# Mutating a helical minibinder against ADP-ribosylation factor

The starting design was a 66-residue minibinder that laid two helices against its target, the small GTPase ADP-ribosylation factor.

Target sequence: MGLSFAKLFSRLFAKKEMRILMVGLDAAGKTTILYKLKLGEIVTTIPTIGFNVETVEYKNISFTVWDVGGQDKIRPLWRHYFQNTQGLIFVVDSNDRDRVVEARDELHRMLNEDELRDAVLLVFANKQDLPNAMNAAEITDKLGLHSLRQRHWYIQSTCATSGEGLYEGLDWLSNNIASKA

Starting design: SERKWIKLIAAIIKLILAIFARHEIEKRKRNGELSDDEIEEFREIADEEAREAEAEIEEAMRELSQ

Computed backbone of the complex, before any changes:
């Protein structure tokens, strides 16, 4: 009996190659250590270059996580991280009106790269529980999401204290990545 | 706070993996590639992993808001 999730995952994805890019997470430092998941060993393949970037590889699936920081040193390396990316998760702080302009500019620069042409976009509007937070409609407008005519995108509100909304957003992402296969 | 951040990232990755597994199970069901017993078993394994990940996310988010 004892079929573990790791064994199930290996049966389901043995020959599939998938890459999910997650950007905009609020990271405290440049030495983020990715936890080993119950799914097997973790392999870090991309060194941090003055920019807090971590890549977790499990079998044929890669997750690359970094902070949007306005560090120009990483932009020349975007093509390396963007190759074979099926989904982009963009996390924005709904309570930081000053950073939303920077986030918009960085998002549109990334989406203009040829390597992300086929990636679907999931935006997490995080910290929606804060009293002065921009709502999802305001974030949509300020990020210019309605101008993305050839991009499958979705915006999901999330609560900073509970993680509410994360499952709904990730469910959308999974459905839309699978439908493009 | 870096440790709290790392916990959140790991939990999110765990949830992503569980959701992808669930979608692949449903795809294989539609293609007739799984027996009824396999469908039931695989769904439960993926659903439990997702529930664990969601609980870990909630805990990590609370810790980050302190």
């Amino acid at each position: 009996m004892g079929l573990s999730f790791a064994k199930l995952f290996s049966r389901l994805f043995a020959k599939k190659e998938m890459r999910i890019l997650m950007v905009g997470l609020d990271a405290a430092g440049k030495t983020t250590i990715l936890y080993k998941l119950k799914l097997g060993e973790i392999v870090t393949t991309i060194p941090t270059i003055g920019f807090n970037v971590e890549t977790v590889e499990y079998k044929n699936i890669s997750f690359t996580v970094w902070d949007v920081g306005g560090q120009d040193k990483i932009r020349p390396l975007w093509r390396h991280y963007f190759q074979n990316t099926q989904g982009l998760i963009f996390v924005v702080d709904s309570n930081d009106r000053d950073r939303v302009v920077e986030a918009r500019d960085e998002l549109h620069r990334m989406l203009n790269e040829d390597e992300l042409r086929d990636a679907v976009l999931l935006v997490f509007a995080n910290k929606q529980d804060l009293p002065n937070a921009m709502n999802a409609a305001e974030i949509t407008d300020k990020l210019g999401l309605h101008s993305l005519r050839q991009r499958h995108w979705y915006i999901q509100s999330t609560c900073a204290t509970s993680g509410e909304g994360l499952y709904e957003g990730l469910d959308w992402l999974s459905n839309n990545i699978a439908s493009k296969a | 706070s870096e440790r709290k951040w790392i916990k959140l990232i790991a939990a999110i990755i765990k949830l992503i993996l569980a959701i992808f597994a669930r979608h692949e199970i449903e795809k294989r069901k539609r293609n007739g590639e799984l027996s009824d017993d396999e469908i039931e078993e695989f769904r439960e394994i993926a659903d439990e992993e997702a529930r664990e990940a969601e609980a870990e996310i909630e805990e990590a988010m609370r810790e980050l808001s302190q």

The binder's first helix supplied most of the interface. Its middle presented hydrophobic side chains to the target's strands and terminal helices, while its polar far end met target Leu12, Lys16 and Asn175. The second helix covered target Leu3, Phe5 and Leu8 and reached the loop around target Ser162. All structures and binding effects here are model predictions, and experiments might disagree.

Each round was compared with the reference, the best design up to that point.

## Round 1: Trp5→Phe and Glu49→Phe

Binder Trp5 rested against target Leu25, Asp26 and Ala27 and hydrogen-bonded to the Asp26 backbone, while binder Glu49 touched target Phe5. With both changed to phenylalanine, predicted binding came out about level with the reference, which was kept.

Binder Phe5 retained only target Ala27, while binder Phe49 touched target Phe5 and Leu39. A loss and a gain may have cancelled, or neither mutation mattered much.

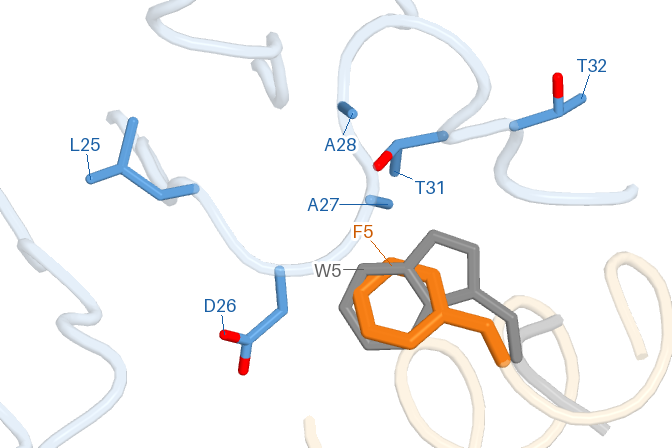
Trp5→Phe near target Leu25, Asp26 and Ala27, with the old side chain gray, the new one orange and target residues blue. Only one of the repeated predictions is pictured each time, with dashes for its possible hydrogen bonds; the text goes by what most predictions agree on, which may be fewer bonds.

## Round 2: Ile6→Met

Binder Ile6, early in the first helix, lay against target Ile33 and Tyr35. The methionine mutant showed enhanced predicted binding and became the reference.

Met6 touched only target Ile33, and binder Phe20 picked up target Phe13. That second contact had also appeared in round 1 without a net benefit, so the contacts did not clearly explain the gain.

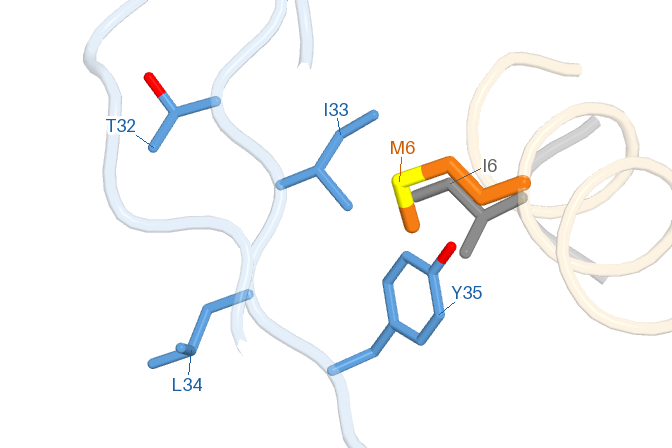
Ile6→Met beside target Ile33 and Tyr35.

## Round 3: Glu24→Phe and Arg28→Glu

Late in the first helix, binder Glu24 touched target Leu12 and Phe13 and formed a salt bridge with Lys16. Binder Arg28 leaned on target Leu12 and hydrogen-bonded to its backbone. The two mutations were predicted to leave the binder far less able to bind.

The variant could not be placed reliably on the target. Phenylalanine cannot form a salt bridge, and glutamate cannot donate a hydrogen bond to a backbone carbonyl, so either mutation could have been responsible.

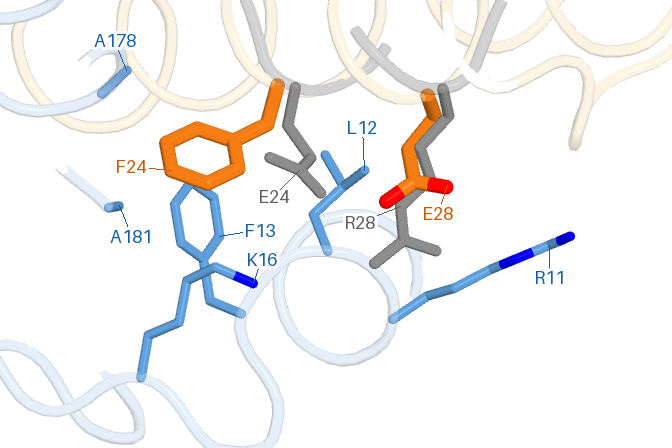
Glu24→Phe and Arg28→Glu with target Leu12, Phe13 and Lys16.

## Round 4: Ile25→Thr and Arg28→Tyr

Binder Ile25 and Arg28 both sat against target Leu12. The modelled outcome of mutating them to threonine and tyrosine was a less stable complex.

Tyr28 kept both the packing and the backbone hydrogen bond, but Thr25 only grazed target Leu12. A smaller, more polar residue probably covered that leucine less well, although its effect was not separated from the tyrosine's.

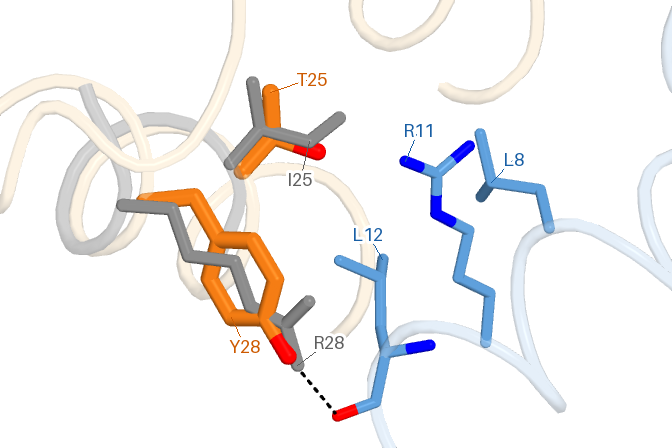
Ile25→Thr and Arg28→Tyr near target Leu8, Arg11 and Leu12.

## Round 5: Leu17→Trp and Glu24→Tyr

Binder Leu17, midway along the first helix, sat among target Phe5, Phe9, Tyr58 and Phe63, while binder Glu24 paired with target Lys16. When binding was computed with tryptophan and tyrosine in their places, the result was a large loss relative to the reference.

No dependable bound structure emerged. Tryptophan may have overfilled the aromatic pocket, and tyrosine removed a complementary charge, but their shares of the loss were unknown.

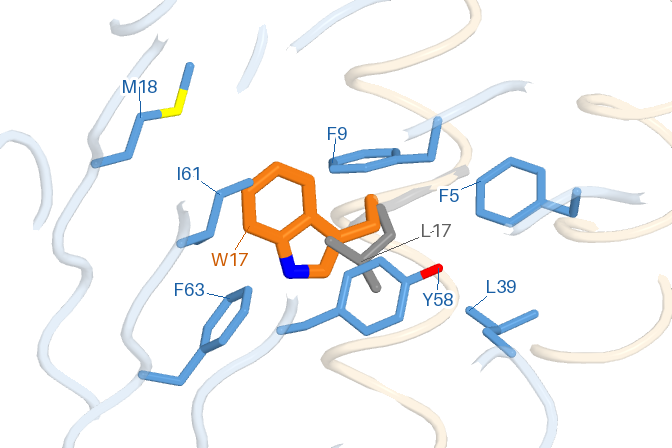
Leu17→Trp, laid onto the earlier design's pose, among target Phe5, Phe9, Tyr58 and Phe63.

## Round 6: Leu17→Gln

Binder Leu17, in the same aromatic pocket, was next mutated alone. In the glutamine mutant, predicted binding was greatly diminished.

The binder's placement became uncertain. Glutamine is close to leucine in size, so polarity was the likely problem: burying an amide costs hydrogen bonds to water that a hydrophobic pocket cannot readily replace.

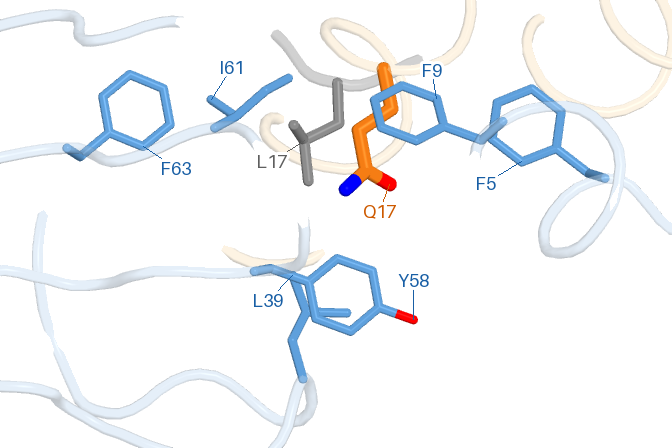
Leu17→Gln among target Phe5, Phe9, Tyr58 and Phe63.

## Round 7: Ala46→Leu

Binder Ala46, on the second helix, made only glancing contact with target Phe5. Leucine there was expected to leave the binder much less able to bind.

There was no trustworthy complex to inspect. A light contact need not mean spare room, and leucine may have crowded target Phe5 or the binder's own first helix.

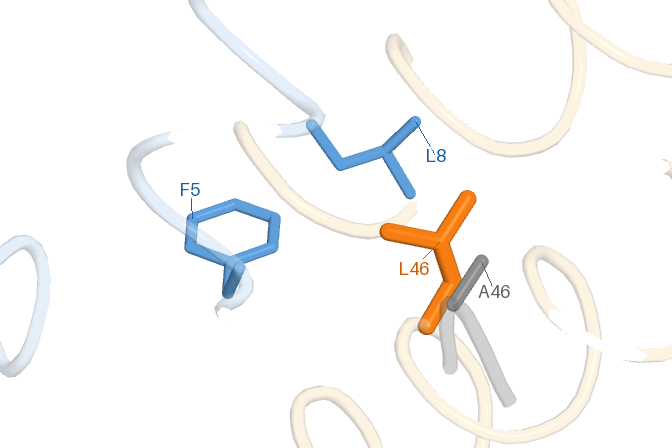
Ala46→Leu beside target Phe5 and Leu8.

## Round 8: Glu38→Leu

Binder Glu38, near the start of the second helix, formed a salt bridge with target Arg11. The computed outcome of replacing it with leucine was a strongly destabilized complex.

The prediction gave no reliable arrangement of the two chains. Losing the charge pair was a plausible cause, as was putting a hydrophobic side chain in polar surroundings.

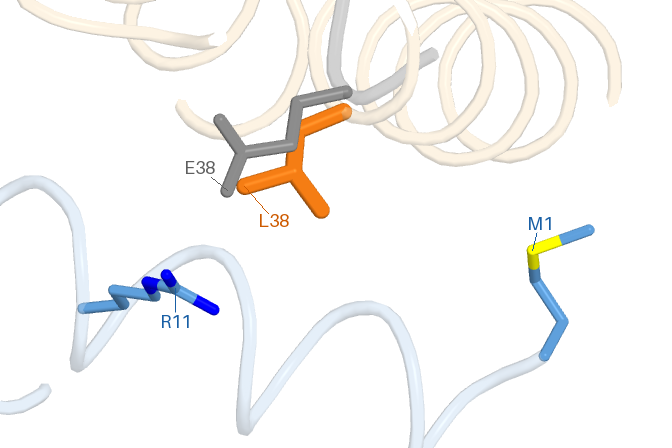
Glu38→Leu near target Met1 and Arg11.

## Round 9: Phe42→Leu

One turn further along, binder Phe42 covered target Leu3 and Leu8. Binding was modelled for the leucine variant, and it fell far below the reference.

Again the binder could not be positioned with confidence. Since leucine is also hydrophobic, the ring's reach or flat face probably mattered against the target's N-terminal segment.

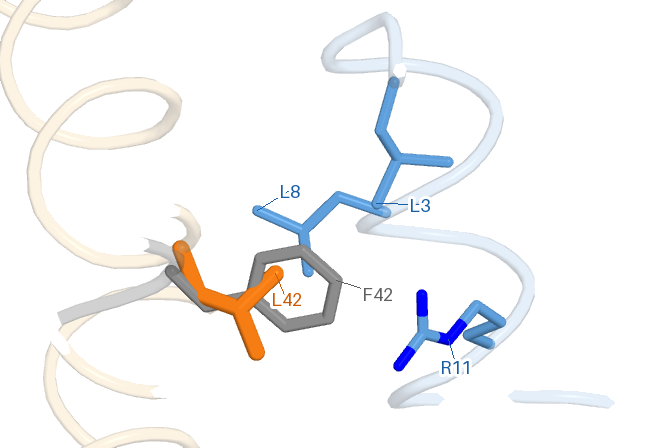
Phe42→Leu with target Leu3, Leu8 and Arg11.

## Round 10: Glu24→Gln

Binder Glu24, which touched target Leu12 and Phe13 and paired with Lys16, became a neutral residue of nearly the same shape. This mutant's predicted binding was diminished.

Gln24 kept the packing but lost the salt bridge, suggesting that the charge itself contributed. Distant contacts shifted too, with binder Ile13 leaving target Val56 and binder Glu54 leaving target Tyr167, so the effect may not have been purely local.

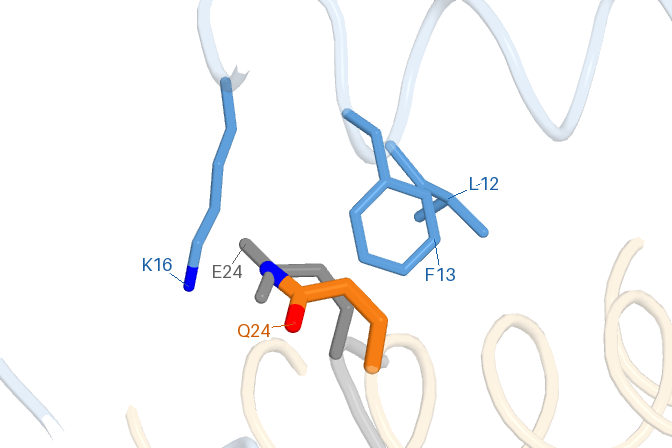
Glu24→Gln beside target Leu12, Phe13 and Lys16.

## Round 11: Phe20→Leu

Binder Phe20, central to the first helix, contacted target Phe13, Met18, Ile20 and Ser174. Leucine was predicted to leave the binder far better able to bind, and it joined Met6 in the new reference.

Leu20 kept only target Phe13 and Ser174, and binder Met6 lost target Ile33, so added contact could not explain the gain. Perhaps the ring had been too bulky, and leucine let the helix settle with less strain.

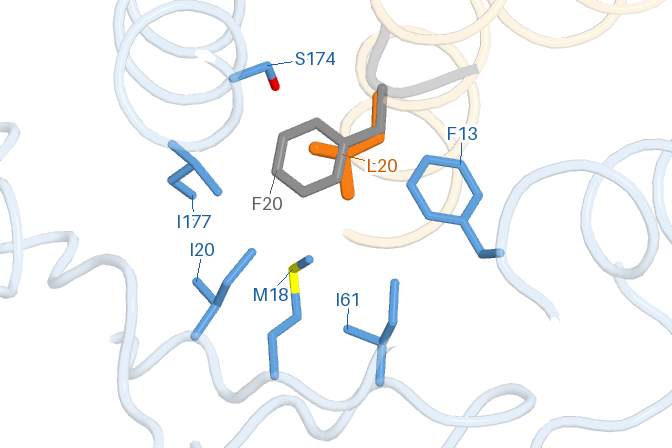
Phe20→Leu among target Phe13, Met18, Ile20 and Ser174.

## Round 12: Leu17→Ala

Binder Leu17 still occupied the pocket of target Phe5, Phe9, Tyr58 and Phe63. Shortening it to alanine greatly destabilized the modelled complex.

Ala17 touched target Phe5 and Phe9 but no longer reached Tyr58 or Phe63 on the strands, probably leaving a cavity. Together with the glutamine and tryptophan variants, this suggested a pocket suited to a medium-sized hydrophobic side chain.

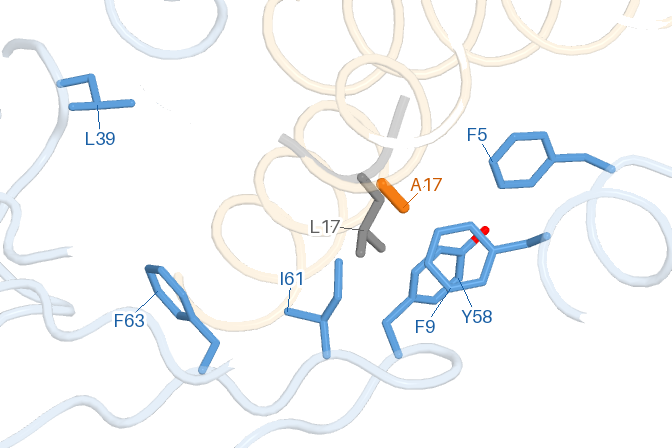
Leu17→Ala with target Phe5, Phe9, Tyr58 and Phe63.

## Round 13: Ile9→Phe and Glu24→Tyr

On the first helix, binder Ile9 touched target Val65. Binder Glu24 lay against target Leu12 and Phe13, though without its salt bridge in this reference. Computed binding for the double mutant showed a large loss.

Phe9 of the binder shifted to target Val56 and Phe63, and Tyr24 added target Ala178 and Ala181. Binder His23 and Lys27 gained hydrogen bonds to target Asn175 and the Ala181 backbone, respectively. These extra contacts did not explain the loss. Either ring might have strained the fit, and neither was tested alone.

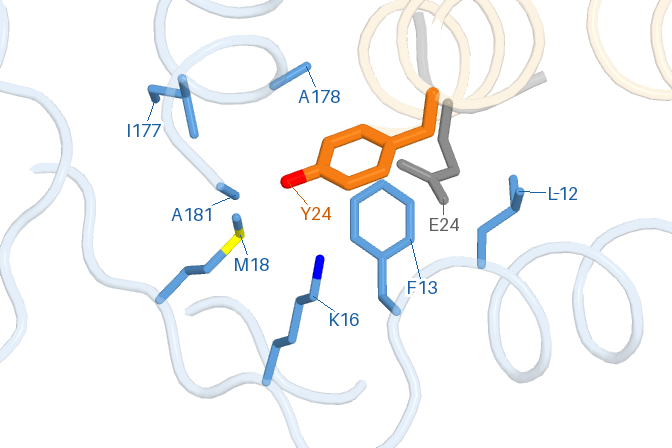
Glu24→Tyr near target Leu12, Phe13, Lys16, Ala178 and Ala181.

## Round 14: Lys14→Arg

Binder Lys14, on the first helix, rested against target Leu39. In the arginine mutant, predicted binding was roughly preserved, and the reference stayed as it was.

Arg14 made the same contact. Both residues carry a positive charge on a long, flexible chain, which probably made them interchangeable here.

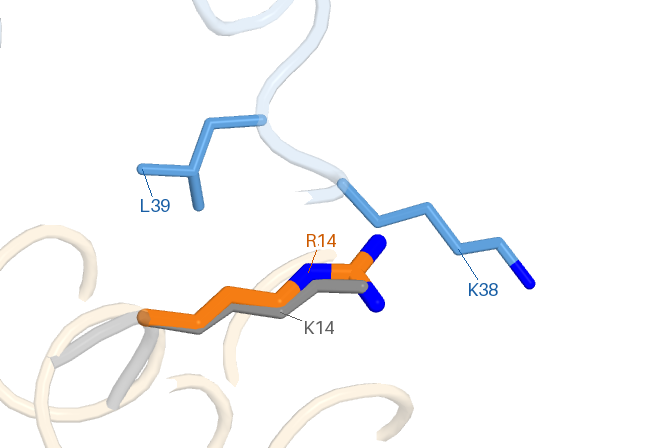
Lys14→Arg beside target Lys38 and Leu39.

## Round 15: Trp5→Glu and Ile19→Leu

Binder Trp5 touched target Asp26, and binder Ile19 lay along Tyr167, Leu170, Asp171 and Ser174 of the target's C-terminal helix. The two mutations were predicted to leave the binder better able to bind, and both were carried forward.

Glu5 sat near the like-charged target Asp26, Leu19 kept all its partners except Ser174, and binder Ile57 lost target Leu166. None of this accounted for the gain. Leucine favors helices more than isoleucine does, and glutamate can stabilize a helix's N-terminal end, but neither mutation could be credited alone.

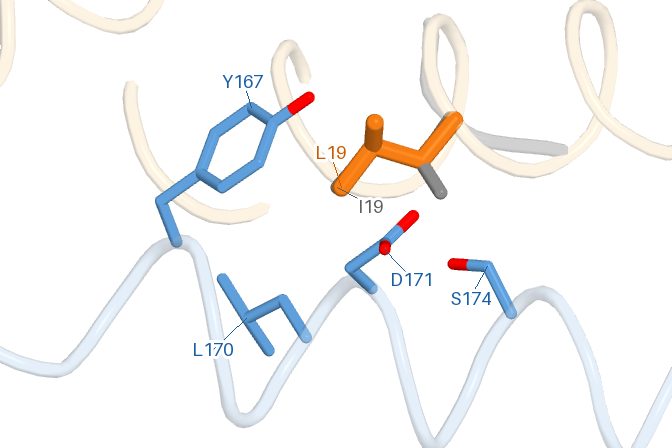
Ile19→Leu against target Tyr167, Leu170, Asp171 and Ser174.

## The design with Trp5→Glu, Ile6→Met, Ile19→Leu and Phe20→Leu

The best design carried these four first-helix mutations. Its predicted binding was far better than the starting design's, and its interface was modelled with confidence.

Final design: SERKEMKLIAAIIKLILALLARHEIEKRKRNGELSDDEIEEFREIADEEAREAEAEIEEAMRELSQ

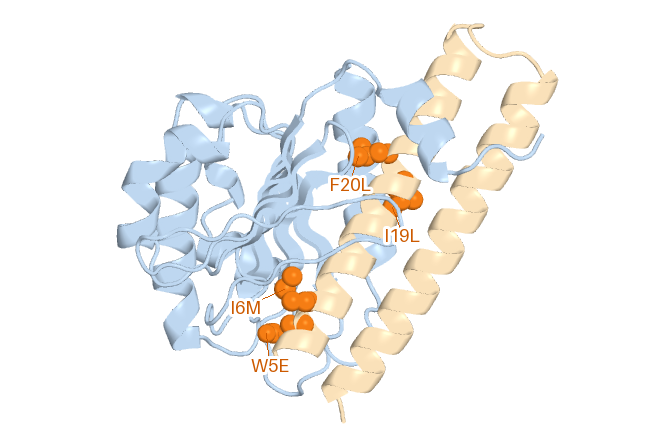
The final complex, with the target pale blue, the binder pale orange and the side chains that differ from the start as orange spheres.

## What this target wants from a binder

At the center of the interface, the predictions favored medium-sized hydrophobic side chains. Binder position 17 preferred leucine among target Phe5, Phe9, Tyr58 and Phe63, and position 20 preferred leucine over phenylalanine beside target Phe13 and Ser174. Against the target's N-terminal segment, they favored an aromatic ring at binder position 42, a small residue at 46 and probably a hydrophobic one at 25.

Around that core, they favored glutamates at binder positions 24 and 38, which paired with target Lys16 and Arg11 in the final model. Methionine was preferred at binder position 6, lysine and arginine served about equally at 14, and Glu5 and Leu19 were supported only as a pair.

The predictions argued against making binder position 17 small or polar, enlarging 46, trimming 42 or removing the charge at 24 or 38. No variant that introduced an aromatic ring improved predicted binding, and fit appeared to matter more than added contact.